Scientist: The target is a response regulator transcription factor from Bacteroidota: MTLRCLLVDDEPPALEIIESYVDMVDGLEVVGKCHNAIQAFGLLQSTPVDLMFLDIKMPKLLGTDFVRSLRQSPKVIFTTAYSEYAIEGYELDVVDYLLKPIPFERFLRAVSKAMNNGSSASINSPQIESISSSEIDKPSEAPTPNSFLYFRVDRKMVKVFTRDILYVESLKDYVKIVTENARPLVVKQSISSLEEMLPETHFLRIHRSFIVAVDKIAAYTPSFVDVAGQELPIGRLFHKEVGRVLKF

The starting design is a 71-residue minibinder: MSFQELTLEVIKTMQALSENPDDEELYQRARRLLREMRDAAKTPEQREDLRQLTEIFRRQEAERERRRRRQ

Predicted structure:
Amino acid sequence: MTLRCLLVDDEPPALEIIESYVDMVDGLEVVGKCHNAIQAFGLLQSTPVDLMFLDIKMPKLLGTDFVRSLRQSPKVIFTTAYSEYAIEGYELDVVDYLLKPIPFERFLRAVSKAMNNGSSASINSPQIESISSSEIDKPSEAPTPNSFLYFRVDRKMVKVFTRDILYVESLKDYVKIVTENARPLVVKQSISSLEEMLPETHFLRIHRSFIVAVDKIAAYTPSFVDVAGQELPIGRLFHKEVGRVLKF
Amino acid sequence: MSFQELTLEVIKTMQALSENPDDEELYQRARRLLREMRDAAKTPEQREDLRQLTEIFRRQEAERERRRRRQ
Repeated sequence: MTLRCLLVDDEPPALEIIESYVDMVDGLEVVGKCHNAIQAFGLLQSTPVDLMFLDIKMPKLLGTDFVRSLRQSPKVIFTTAYSEYAIEGYELDVVDYLLKPIPFERFLRAVSKAMNNGSSASINSPQIESISSSEIDKPSEAPTPNSFLYFRVDRKMVKVFTRDILYVESLKDYVKIVTENARPLVVKQSISSLEEMLPETHFLRIHRSFIVAVDKIAAYTPSFVDVAGQELPIGRLFHKEVGRVLKF
Repeated sequence: MSFQELTLEVIKTMQALSENPDDEELYQRARRLLREMRDAAKTPEQREDLRQLTEIFRRQEAERERRRRRQ
């Protein structure tokens, strides 16, 4: 029996990744891709859906609030970029929670729960891995070292792990994303829009022209932060918030 | 109610209509909530959200009327 899957995420690369995983699994079929809760609701009214992959942080509505508003919902697997979200859906009967970036094995375990057919194709069966109550016992406290973003550079999407980002510098209509082990990326995007995409718990806007990875700060003063040997200025308008976060 | 809270209430009401398509009280409630959303909408994005929800509701109304004619 084939599960009809609805994919809901405001980020095109996230939809593409989940879609590619669904295409690799017999018994799954994508019946819709939506960018927000209202589109998802509209499709749910007109199309049979068995399983919904749903981003927790969507524009205007949290995924948990959306599911809570449905009297009859498909099976739900939440996706999230960070564990800092307290999963307030513990009263919701959801199948699983997937931390972005989602490894294919983790996807398979979640889907196996949704099918009620424990696929034992590997020695790490989903039932054994789902017995690990650590995921249930440690909501939102788990670090997110494997999260990533896709950036459009020319005609292709370039994958960047957030743990590899040292800092971001604004270059007028572009941002330069400086990474630990690769050449910097120059992306046509505003620094403000990139700030919204980056995890708030790991990245801090320190200047109209700079966002820094908090975990990569080697030293700081009230005037500067040091990241990978670069002194980056703290802007006057950012001094209070930076001081609050860095405790100065 | 905020626009976001009204949005959630509209979704809940229209979900209930899917389960009880002949419940006139639910249709009246959805109409009231959509009017409240119209009055609360301040941004172009909110007005687009309202437009989409209104269209979904109109389809439910049309489907109910079609069903009543066949009965």

Where do they meet?

Colleague: The binder's first and third helices cover a hydrophobic patch formed by the target's Ile38, Phe41, Leu61, Phe66 and Leu70, bordered by its Gln45, Lys60, Asp65, Ser69, Arg71 and Gln72. All structures and binding effects here are computed estimates that would need confirming by experiment.

Scientist: Is S18A predicted to improve on the starting design, our incumbent?

Colleague: No, they are roughly equal. The binder's Ser18, in helix 1, hydrogen-bonds to the target's Gln45, which alanine only grazes. The binder's Gln15 meanwhile gains contact with the target's Phe41. The hydrogen bond seems dispensable, and the incumbent stays.

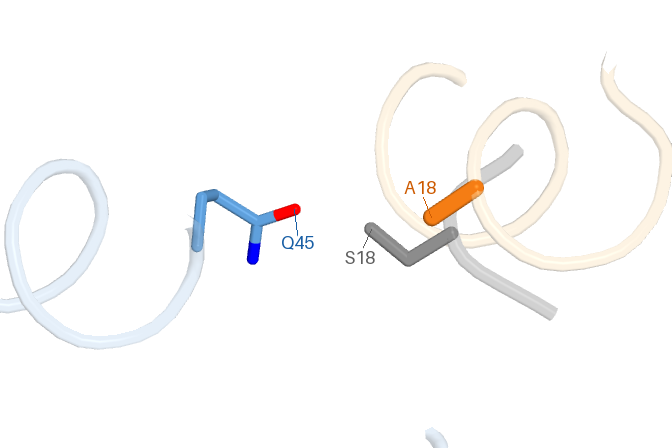
S18A beside the target's Gln45, with the old side chain gray, the new one orange and target residues blue. The close-ups each come from a single predicted structure, whose polar contacts are dashed; the discussion ignores those that don't recur across predictions.

Scientist: How would you rate E45N?

Colleague: Neutral, most likely. The binder's Glu45, in helix 3, only brushes the target's Lys60, as does asparagine. There is no steady salt bridge to lose.

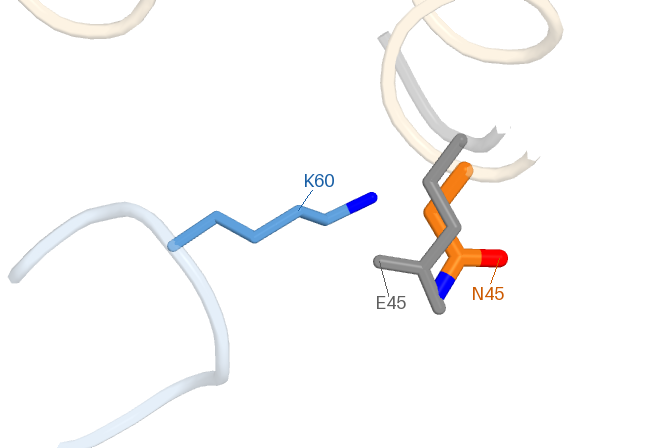
E45N with the target's Lys60.

Scientist: What effect does Q4S have?

Colleague: Predicted binding is essentially unaltered. Gln4, early in helix 1, rests against the target's Leu61, whereas serine hydrogen-bonds to the backbone of the target's Lys60. One contact may simply offset the other.

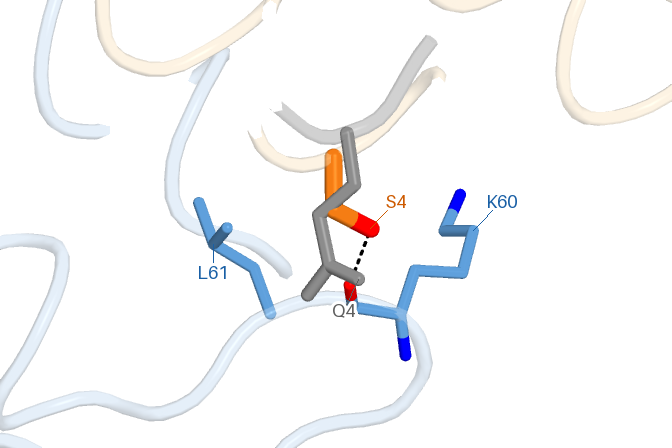
Q4S with the target's Lys60 and Leu61.

Scientist: Would Q60M be expected to raise or lower binding?

Colleague: Neither. The binder's Gln60, in helix 3, hydrogen-bonds to the target's Gln45, while the nonpolar methionine hardly reaches it. That bond also appears to contribute little.

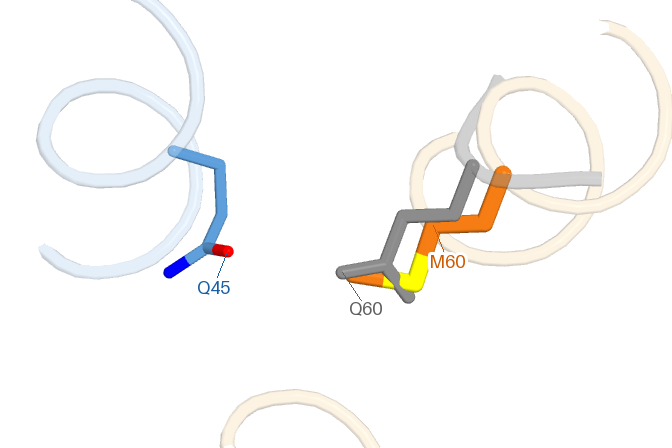
Q60M with the target's Gln45.

Scientist: Does K12S gain affinity?

Colleague: Yes, predicted affinity improves, and this variant becomes the incumbent. Lys12, in helix 1, lies against the target's Ser69, while serine makes only glancing contact with Ser69 and Arg71. Added contact cannot explain the gain; perhaps it helps to remove a long, positive side chain near that arginine.

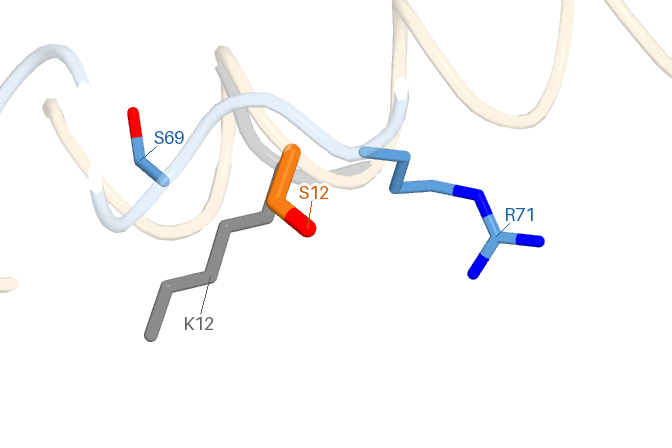
K12S with the target's Ser69 and Arg71.

Scientist: Is S2N predicted to beat the new incumbent?

Colleague: No, it comes out about level. Position 2 lies in the loop at the binder's start, where neither serine nor asparagine keeps contact with the target.

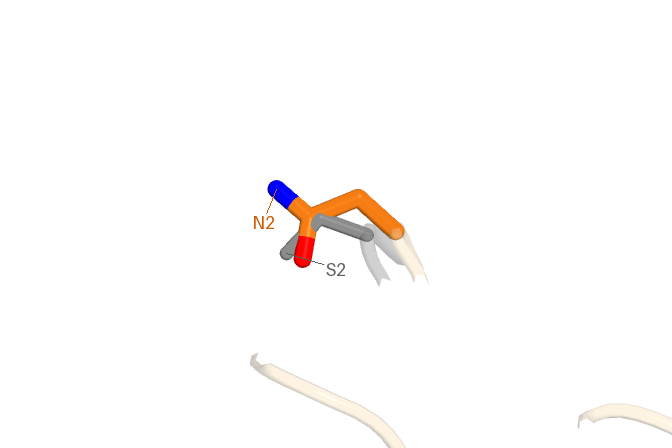
S2N, with no target residue near enough to draw.

Scientist: How does L8F rate?

Colleague: Harmful, most likely. Leu8, in helix 1, nestles against the target's Leu61, Asp65 and Ser69. Phenylalanine keeps the latter two but exchanges Leu61 for Arg68. The binder's Gln4 also loses Leu61, and its Gln15 trades hydrogen bonds with the backbone of the target's Arg71 and Gln72 for one with Gln45. Although the binder's Ile11 gains the target's Ser69, the ring seems to disturb the fit along the helix.

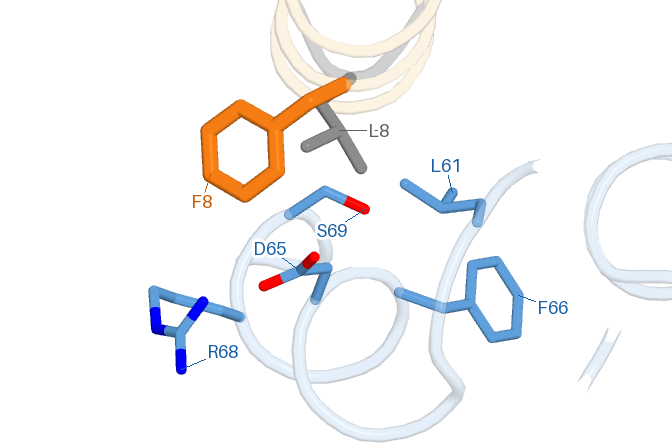
L8F with the target's Leu61, Asp65, Arg68 and Ser69.

Scientist: How would you characterise K42R?

Colleague: Neutral: modelled binding holds steady. This binder loop position keeps its positive charge, and neither side chain has lasting contact with the target.

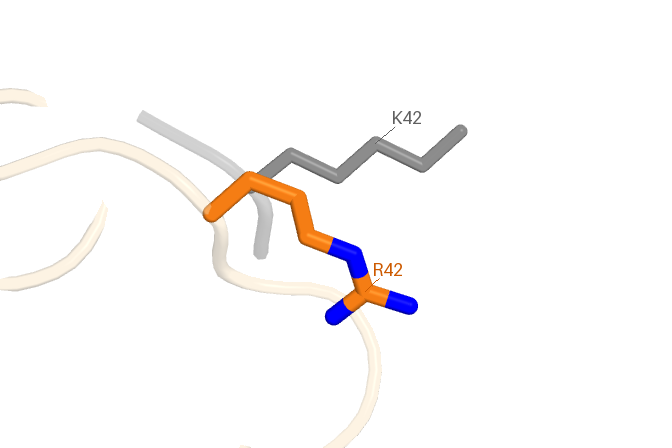
K42R, with no target residue near enough to draw.

Scientist: Should Q15S raise or lower binding?

Colleague: Raise it, most likely, and by a lot. The incumbent now carries K12S+Q15S. Gln15, in helix 1, lies against the target's Leu70 and Arg71 and hydrogen-bonds to the backbone of Arg71 and Gln72. Serine keeps all of this except the Gln72 bond, and the binder's Ser12 settles against the target's Ser69. I infer that a short polar side chain lets the helix sit more snugly while still bonding to the loop.

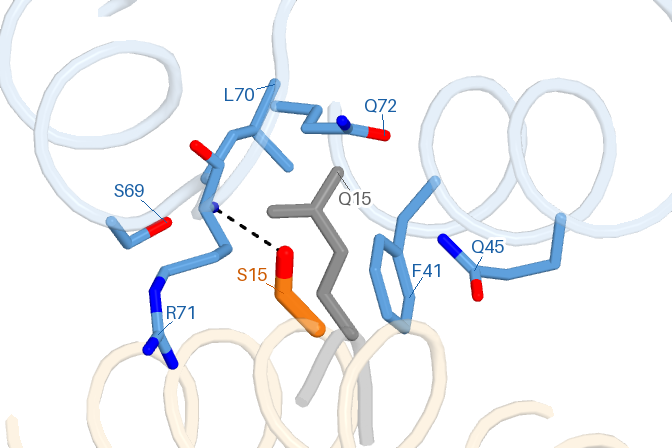
Q15S with the target's Ser69, Leu70, Arg71 and Gln72.

Scientist: On this incumbent, does S2N add affinity?

Colleague: No, predicted affinity is again about the same. With either side chain, the position still has no stable contact with the target.

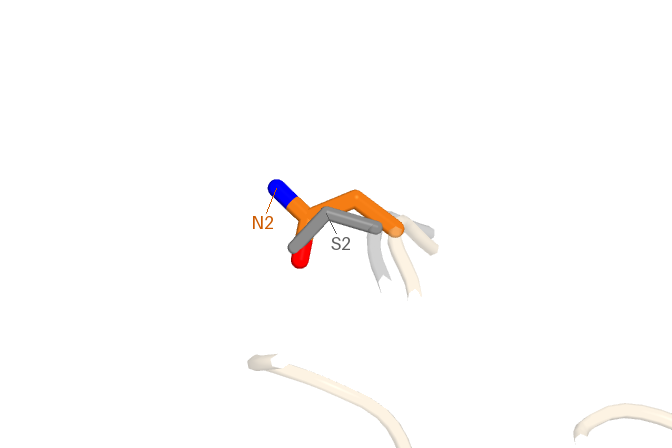
S2N, again with no target residue close enough to show.

Scientist: Is L53R predicted to be an improvement?

Colleague: No, a large step backward. Leu53, in helix 3, presses against the target's Ile38. With arginine, no reliable binding arrangement emerges, so its contacts cannot be described. A long, charged side chain plausibly cannot be accommodated on this hydrophobic patch.

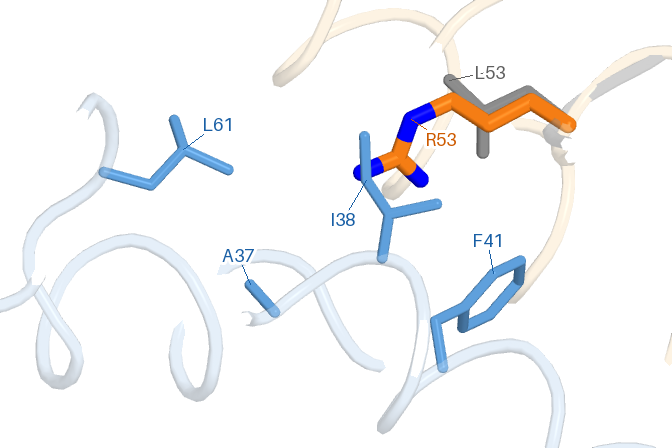
L53R laid onto the earlier design's pose, with the target's Ala37, Ile38, Phe41 and Leu61.

Scientist: What is your rating of S15W?

Colleague: Probably harmful. The binder's Ser15 contacts the target's Leu70 and Arg71 and bonds to Arg71's backbone. Tryptophan gives up Arg71 and spreads across the target's Phe41, Leu44, Leu70 and Gln72. The binder's Leu53 gains Phe41, but its Ser18 loses the bond to the target's Gln45, and its Glu19 no longer rests on Gln72. With both glutamine and tryptophan trailing serine, small size seems to matter more here than extra hydrophobic contact.

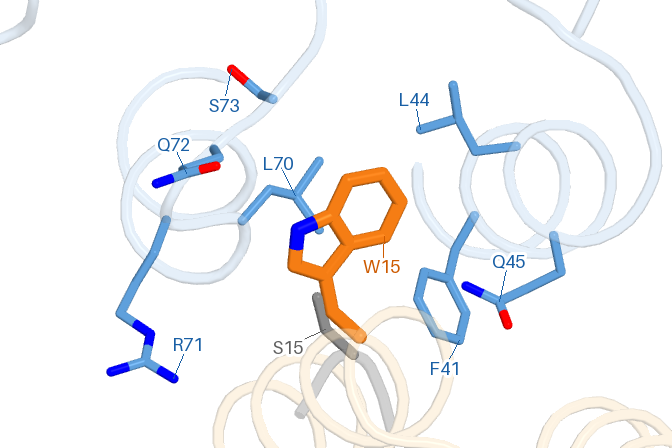
S15W with the target's Phe41, Leu44, Leu70, Arg71 and Gln72.

Scientist: What does E19G do to binding?

Colleague: It is predicted to leave it much as it is. Glu19, in helix 1, lies along the target's Arg71 and Gln72, with a salt bridge to the first and a hydrogen bond to the second. Glycine loses all of that. Such edge interactions may be worth little because water competes for them.

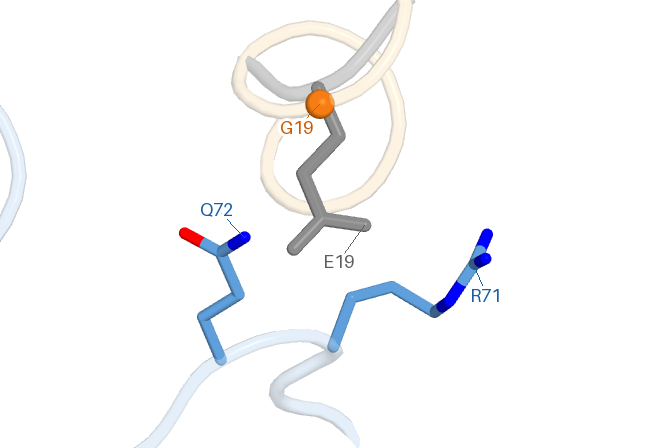
E19G with the target's Arg71 and Gln72.

Scientist: Would E19L move binding up or down?

Colleague: Most likely neither. Leucine still leans on the target's Arg71 and Gln72 but cannot form glutamate's polar bonds. Together with glycine, it suggests a tolerant position, and Glu19 stays.

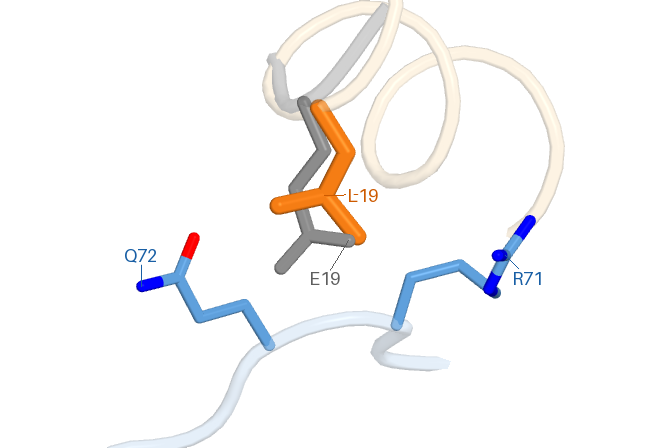
E19L with the target's Arg71 and Gln72, the old binder laid onto the new pose.

Scientist: Is L8E a gain in affinity?

Colleague: No, predicted affinity falls. The binder's Leu8 contacts the target's Leu61 and Asp65. Glutamate keeps Leu61 but brings a negative charge close to Asp65, which probably repels it. As with phenylalanine, the binder's Gln4 loses Leu61 and its Ile11 gains the target's Ser69. Leucine's shape and neutrality both appear to suit this spot.

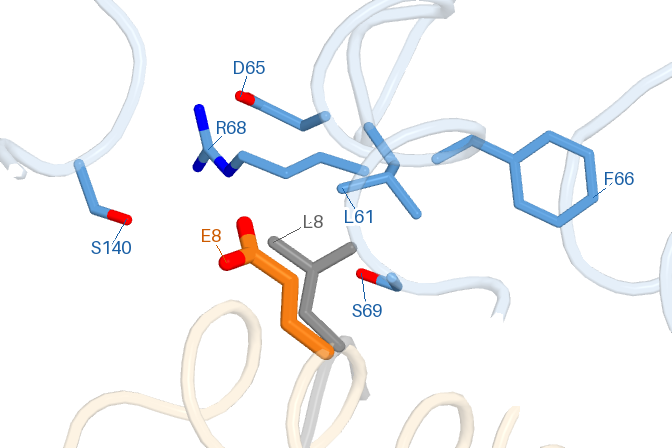
L8E with the target's Leu61, Asp65 and Ser69.

Scientist: Is D49L expected to improve on the incumbent?

Colleague: No, it is a major setback. Asp49, in helix 3, sits against the target's Ile38 and forms a salt bridge with its Lys60. Leucine touches both but cannot pair with the charge, and the binder's Gln52 loses Ile38. Hydrophobic contact seems a poor replacement for this bridge.

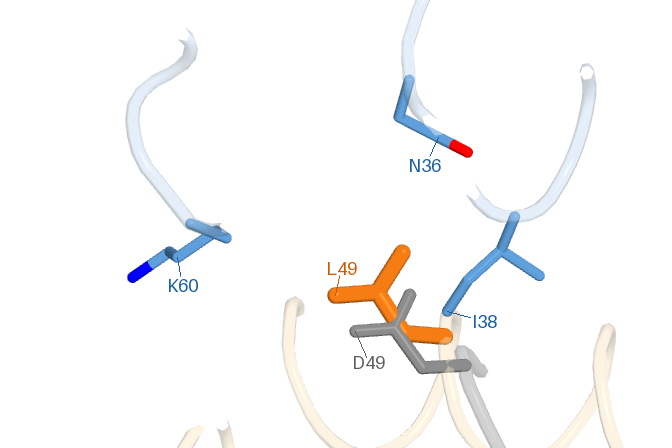
D49L with the target's Asn36, Ile38 and Lys60.

Scientist: And how does D49A rate?

Colleague: Harmful, most likely. Alanine loses the bridge to the target's Lys60 and only skims its Ile38. Since both replacements fare worse, the charge pair probably matters, and leucine's bulk may add a further penalty.

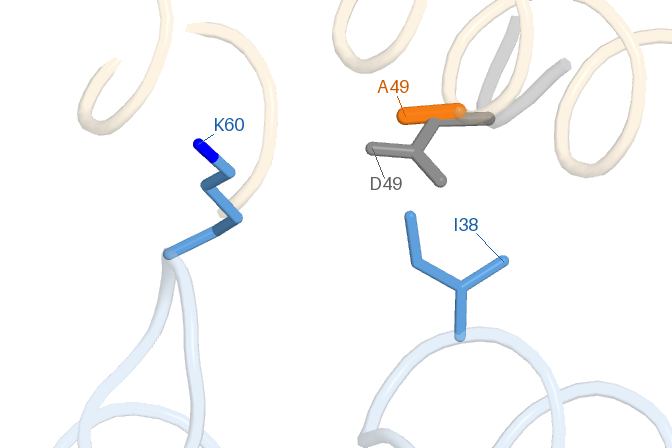
D49A with the target's Ile38 and Lys60.

Scientist: Which design is best overall?

Colleague: K12S+Q15S, which is predicted to bind far better than the start, with a confidently modelled interface. Its sequence is: MSFQELTLEVISTMSALSENPDDEELYQRARRLLREMRDAAKTPEQREDLRQLTEIFRRQEAERERRRRRQ

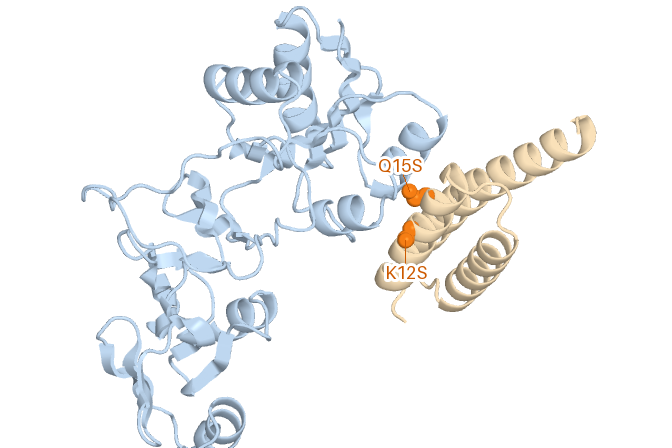
The final complex, with the target pale blue, the binder pale orange and the changed side chains as orange spheres.

Scientist: What does this target want from a binder?

Colleague: The predictions favor small polar side chains at binder positions 12 and 15, facing the target's Ser69 to Arg71, with Ser15 bonding to the backbone. They favor leucine at 8 against the target's Leu61, leucine at 53 against its Ile38, and aspartate at 49 paired with its Lys60. The binder's Thr7, Ile11, Met14, Gln52 and Ile56 also cover the hydrophobic patch, though no variant tests them. Binder positions 2, 4, 18, 19, 42, 45 and 60 tolerate the changes tried, so a modelled hydrogen bond or salt bridge is not always important.

The predictions argue against bulky rings at binder positions 8 and 15, a negative charge beside the target's Asp65, arginine at binder position 53, and giving up the salt bridge to the target's Lys60.